Side-chain replacements in a minibinder modelled against a HicB-like antitoxin

The starting design is an 84-residue minibinder that lays two helices against a bacterial protein containing a HicB-like antitoxin domain. All structures and all changes in binding described here come from computation, and none has been checked by experiment.

Target sequence: MKDYHINIFYSDEDKAYIADIPDLKYCSAAGDSPEEALDEVLLAKQAWLETAKSSGKPVPEPMYKPFSQTVA

Starting design: SEEEDREDLEDILKVANSFRLLIKIALKERSAKRLRPTRRFFKYVARRIRAVVSGRSRSLREIFEEIVDRLNEEFRRAEALLAQ

Structure prediction before any mutation:
Amino acid sequence: MKDYHINIFYSDEDKAYIADIPDLKYCSAAGDSPEEALDEVLLAKQAWLETAKSSGKPVPEPMYKPFSQTVA
Amino acid sequence: SEEEDREDLEDILKVANSFRLLIKIALKERSAKRLRPTRRFFKYVARRIRAVVSGRSRSLREIFEEIVDRLNEEFRRAEALLAQ
Repeated sequence: MKDYHINIFYSDEDKAYIADIPDLKYCSAAGDSPEEALDEVLLAKQAWLETAKSSGKPVPEPMYKPFSQTVA
Repeated sequence: SEEEDREDLEDILKVANSFRLLIKIALKERSAKRLRPTRRFFKYVARRIRAVVSGRSRSLREIFEEIVDRLNEEFRRAEALLAQ
């Protein structure tokens, strides 16, 4: 199974949970809980991918690897 | 560079169209509760893009702000429709 990686973390700066999809530029959402942030980013992901397809743009492959060096 | 501006513009347009789709979904479901979190997340994403484009050409910054203004109008119209 291949699918896009999703990061979820709390941002002190934004006072919110952030959900981010590294392979999809600017595909991120914020929520008051991890569950809300996840729900919102999944909807944003669907819209992001559908928009890319309908505009004839290439859909990025899921290439992000969570075990690589990442900024903590 | 003009290449960086073109790439950023493509990203911005894609993001804007994604939010237009989310507005359509909220209207189709007649769900004001769906629209408010979406608008809040649009503001968050727009703030992040604004930070990136602040170092780009004036043309790109102006185009970005026009796109933001039009999306804000679309949100306001959708909010008004769902408030009736």

The binder's first helix follows a target helix, with K14, S18, L21 and L22 meeting the stretch from target L43 to A52. Its acidic D8 and D11 pair with target loop residue K25, and its E10 with target K57. On the second helix, binder F41 and Y44 lie over the target's strands, while R34, R40 and R47 form salt bridges with target E40, D32 and D14, respectively. Each variant carries a replacement in the binder and is compared with the baseline, meaning the best design up to that point.

V52F, on the second helix, leaves predicted affinity about the same. Valine only grazes target Y26, and the larger phenylalanine does no more, so the added ring appears to find no useful surface. The starting design remains the baseline.

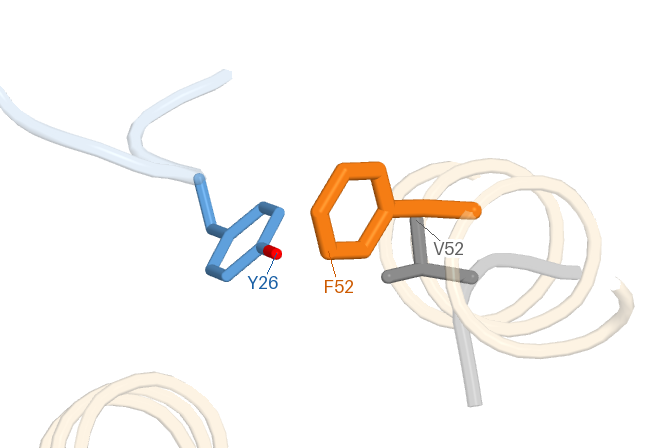
V52F beside target Y26, with the old side chain in gray, the new one in orange and the target in blue. Each close-up shows one of several predicted models, with close polar atoms joined by dashes; the text follows the consensus of the predictions, so the two can differ.

I49M, a turn earlier on that helix, has a neutral predicted effect. Both isoleucine and methionine rest against target Y26, suggesting that a branched or a flexible hydrophobic chain can cover this ring. Isoleucine stays.

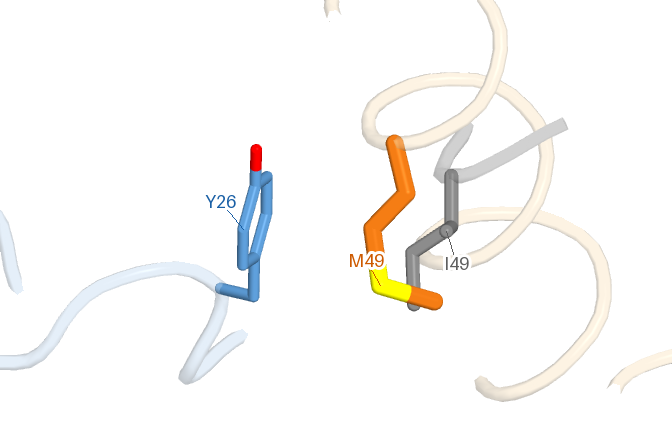
I49M and target Y26.

With L22I, on the first helix, predicted affinity falls. Leucine sits against L43 and A47 of the target helix, but the isoleucine cannot be placed reliably, so there are no new contacts to explain the result. Branching next to the backbone may suit this helical site poorly. Leucine is retained.

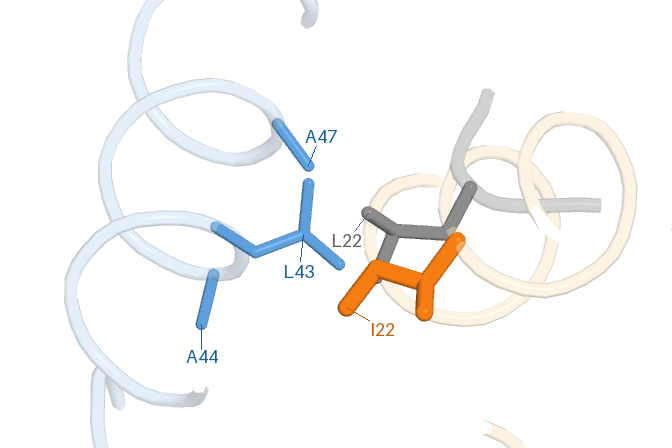
L22I with target L43, A44 and A47.

K14F, also on the first helix, is expected to enhance affinity. Lysine lies along target W48 and A52, and phenylalanine keeps these neighbours while adding T51. An aromatic ring probably matches this largely nonpolar patch better than a chain ending in a charge. The gain comes even though binder D8 and E10 lose their salt bridges and binder S18 loses a hydrogen bond to target T51. This variant becomes the baseline.

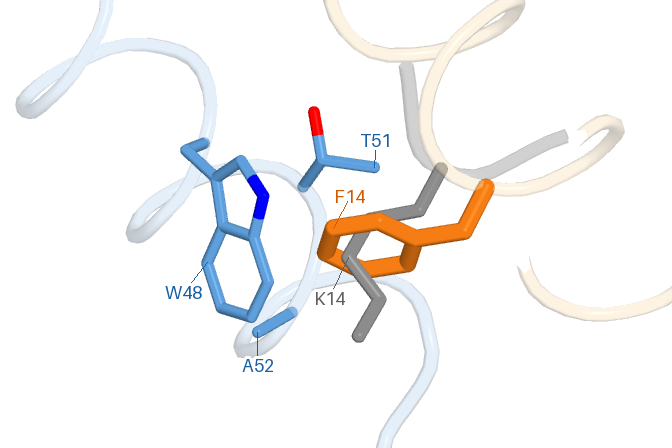
K14F with target W48, T51 and A52.

At the adjacent position, V15L makes no appreciable difference to predicted affinity. Leucine leans on target Y26 just as valine does, and its extra carbon reaches no new partner. The replacement is not carried forward.

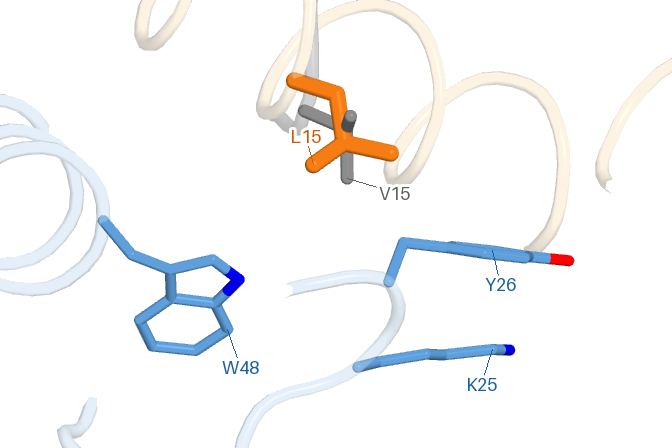
V15L near target K25, Y26 and W48.

F14Y is disfavored by the calculation. Tyrosine still meets target T51 and A52, but it touches K57 in place of W48. Accommodating the polar hydroxyl may draw the ring away from the tryptophan, a loss that the restored hydrogen bond from binder S18 to target T51 apparently does not offset. The baseline keeps phenylalanine.

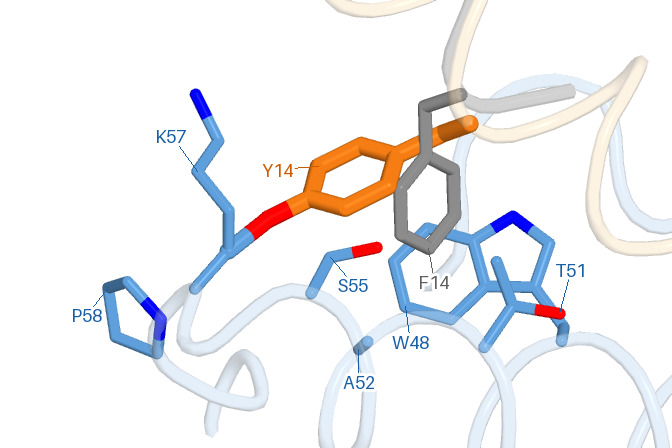
F14Y among target W48, T51, A52 and K57.

Predicted affinity decreases with L22F. In the current baseline the leucine contacts target A47, whereas phenylalanine reaches both L43 and A47, and binder S18 again recovers its hydrogen bond to target T51. These added contacts do not account for the decrease. Taken with L22I, the result suggests that the site depends on leucine's shape as well as its hydrophobicity, and leucine stays.

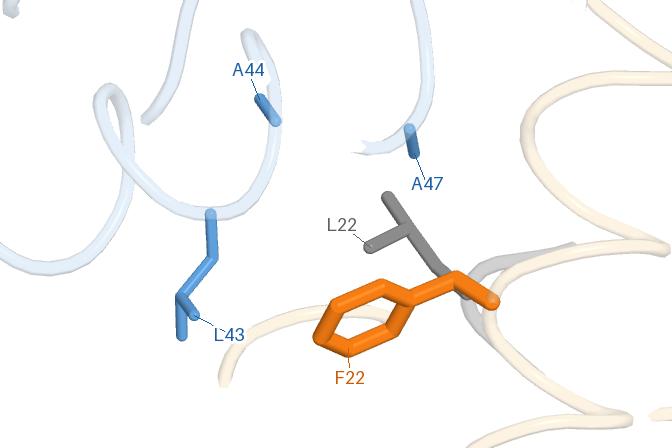
L22F with target L43, A44 and A47.

For P37Y, within the second helix, the predicted effect is positive. Proline touches only target E40. Tyrosine spreads across target G31, D32, E36 and E40 and forms hydrogen bonds with D32 and E36. Elsewhere, binder L22 gains contact with target A44, binder I25 meets target L43, and binder K33 pairs with target E36. The benefit may come from covering more surface, from removing a proline that disrupts helical hydrogen bonding, or from both. P37Y joins K14F in the baseline.

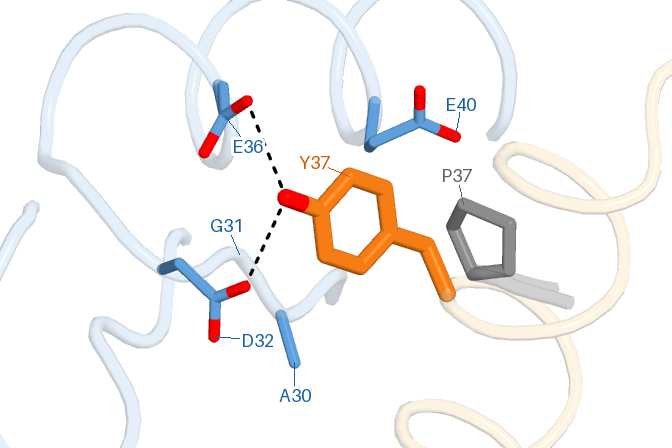
P37Y with target G31, D32, E36 and E40.

R40P, a turn further along, is expected to reduce affinity. Arginine forms a salt bridge with target D32 and a hydrogen bond to the backbone of target K15. Proline gives up both and rests on target A30, while binder Y44 picks up target F9. The lost polar contacts may contribute, but a likely cost is the strain of a proline inside a helix. The baseline is unchanged.

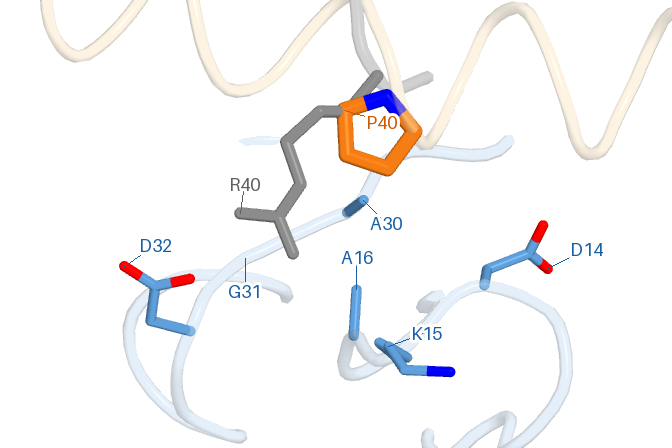
R40P near target K15, A30 and D32.

With D11A, on the first helix, predicted affinity falls sharply. Aspartate lies against target K25 and forms a salt bridge with it, whereas alanine holds no persistent contact with the target. Binder S18 regains its hydrogen bond to target T51, to little apparent effect. The charge pair seems to be an important anchor, perhaps especially so now that binder D8 no longer engages the same lysine. Aspartate is retained.

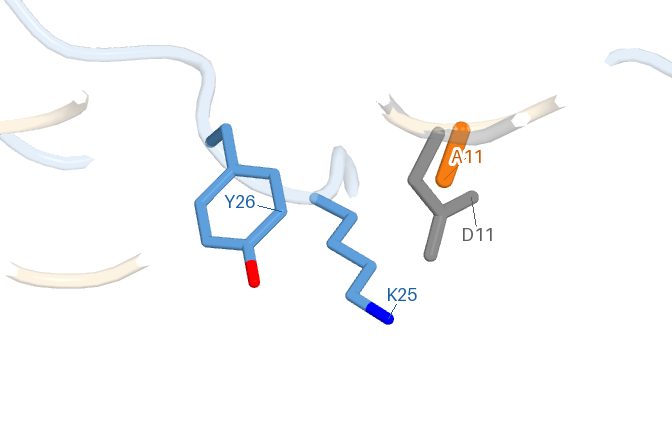
D11A beside target K25 and Y26.

L21I, further along the first helix, is neither favored nor disfavored by the calculation. Isoleucine preserves leucine's contacts with target A47 and E50 and adds T51, to which binder S18 also regains its hydrogen bond. This position seems more tolerant of branching than binder position 22, but the extra contacts bring no evident benefit, and leucine stays.

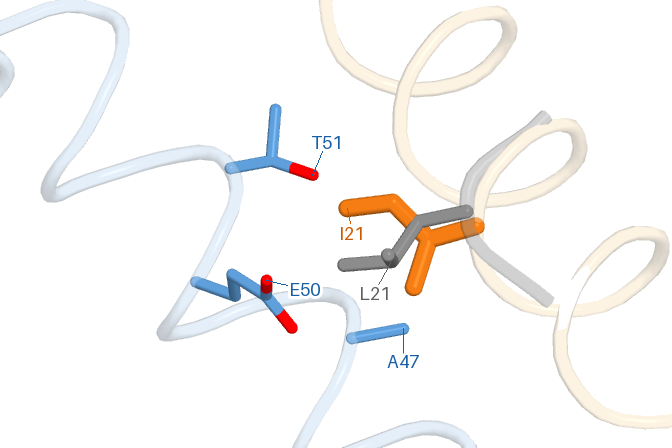
L21I with target A47, E50 and T51.

With F41A, on the second helix, predicted affinity rises substantially. Phenylalanine contacts target strand residues S28 and A29 and helix residue A44, while alanine touches only A29. Nearby, binder Y44 gains contact with target F9 and a hydrogen bond to target D20. One interpretation is that the bulky ring holds the helix off the strands, and that a methyl group lets it settle so that its neighbours fit better. F41A is carried forward with K14F and P37Y.

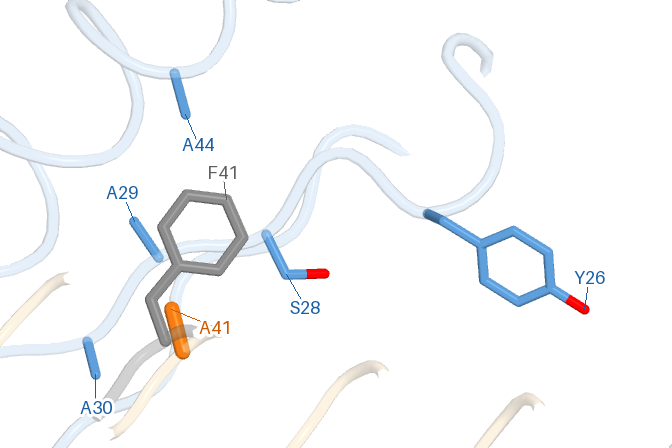
F41A with target S28, A29 and A44.

R47M, later in the second helix, leaves predicted affinity essentially level. Arginine forms salt bridges with E13 and D14 in a target loop. Methionine merely brushes E13, and binder Y44 loses its contact with target D14. These charge pairs seem to add little, possibly because water competes for them at an exposed loop. The baseline keeps arginine.

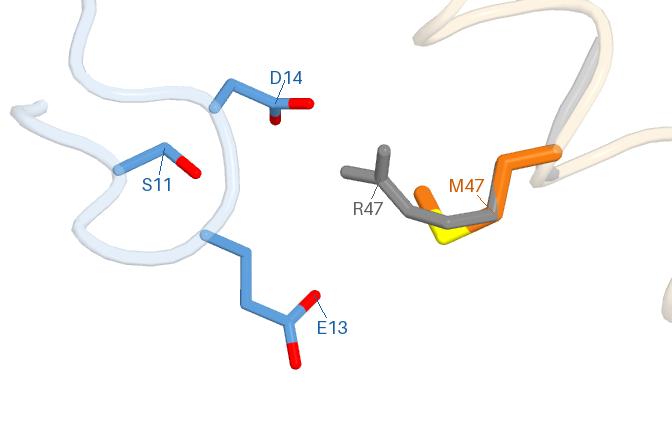
R47M near target S11, E13 and D14.

The predicted effect of Y37L is negligible. Leucine maintains contact with target G31, E36 and E40, but it no longer reaches A30 or D32 and makes none of tyrosine's hydrogen bonds. The earlier gain at this position therefore probably owes more to nonpolar contact or the removal of proline than to the hydroxyl. Tyrosine remains in place.

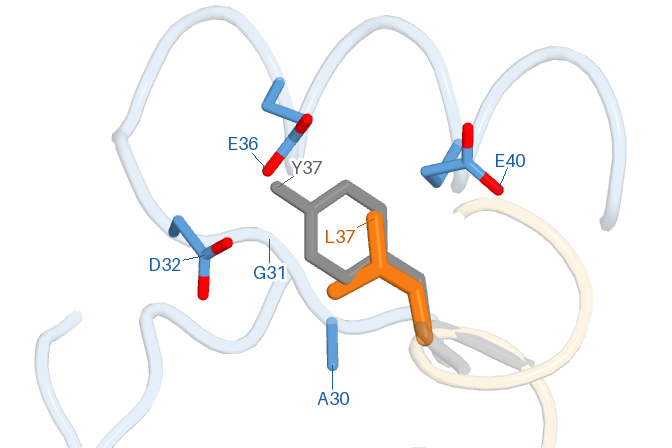
Y37L with target G31, D32, E36 and E40.

R40T produces no clear shift in predicted affinity. Threonine keeps arginine's contact with target A30 but loses A16 and the salt bridge to D32, and binder Y44 parts from target D14. Binder R36 now pairs with target D32 and may compensate. Since arginine is dispensable here, the result for R40P plausibly reflects proline's effect on the backbone, although the two were tried on different baselines. Arginine stays.

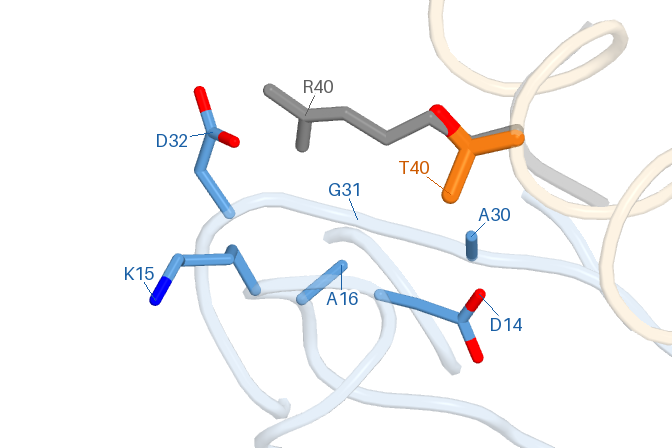
R40T near target A16, A30 and D32.

Predicted affinity holds roughly steady with Y44A, on the second helix. Tyrosine covers target F9, D14, I18 and S28 and forms a hydrogen bond with D20, while alanine has only glancing contact with D14 and I18. A new hydrogen bond from binder R48 to target S28 may recover something, but the contacts do not explain why so large a truncation is tolerated. It is not adopted.

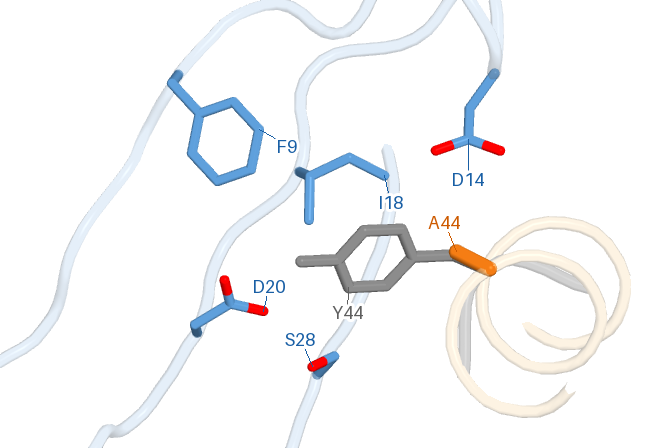
Y44A among target F9, D14, I18, D20 and S28.

R48L, a turn further on, is expected to leave affinity much as it is. Arginine pairs with target D20 and lies against target Y26, whereas leucine only skims Y26. Binder Y44 also loses its hydrogen bond to target D20, while binder S18 gains one to the backbone of target W48. The polar contacts to D20 thus appear to be either modest in value or offset elsewhere. The baseline stands.

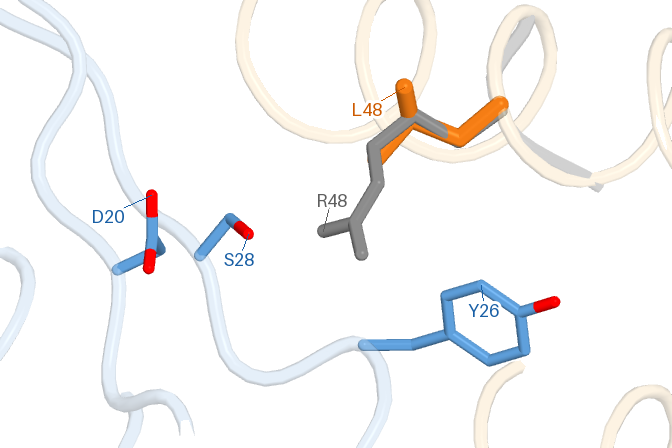
R48L with target D20, Y26 and S28.

The best design overall combines K14F, P37Y and F41A. Its predicted affinity is far higher than that of the starting design, and its interface is modelled with confidence.

Final design: SEEEDREDLEDILFVANSFRLLIKIALKERSAKRLRYTRRAFKYVARRIRAVVSGRSRSLREIFEEIVDRLNEEFRRAEALLAQ

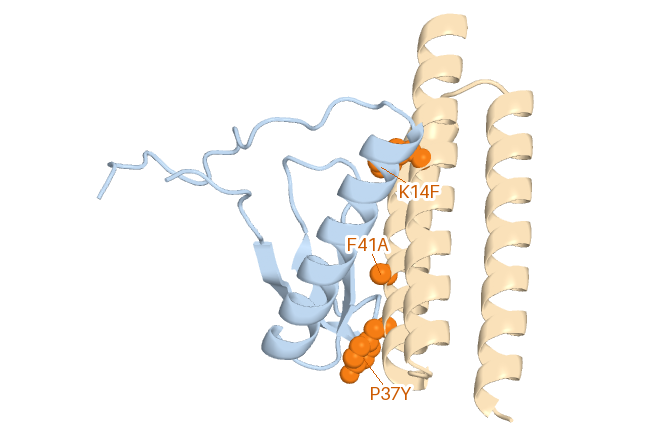
The final complex, with the target in pale blue, the binder in pale orange and the side chains that differ from the start as orange spheres.

On the binder's first helix, the predictions favor aspartate at position 11 to pair with target K25, phenylalanine at 14 against target W48, T51 and A52, and leucine at 22 against target L43, A44 and A47. On the second helix, they favor a small side chain, alanine, at 41 over target A29, and a sizeable, helix-compatible one such as tyrosine or leucine at 37, beside target G31, E36 and E40.

Binder positions 15, 21, 49 and 52 accept the other hydrophobic residues tried without predicted gain, and binder R40, Y44, R47 and R48 can each be replaced singly at little predicted cost despite their polar contacts. The calculations argue against removing the acid at binder position 11, adding a hydroxyl to the ring at 14, using isoleucine or phenylalanine at 22, placing proline at 37 or 40, and filling position 41 with a bulky ring.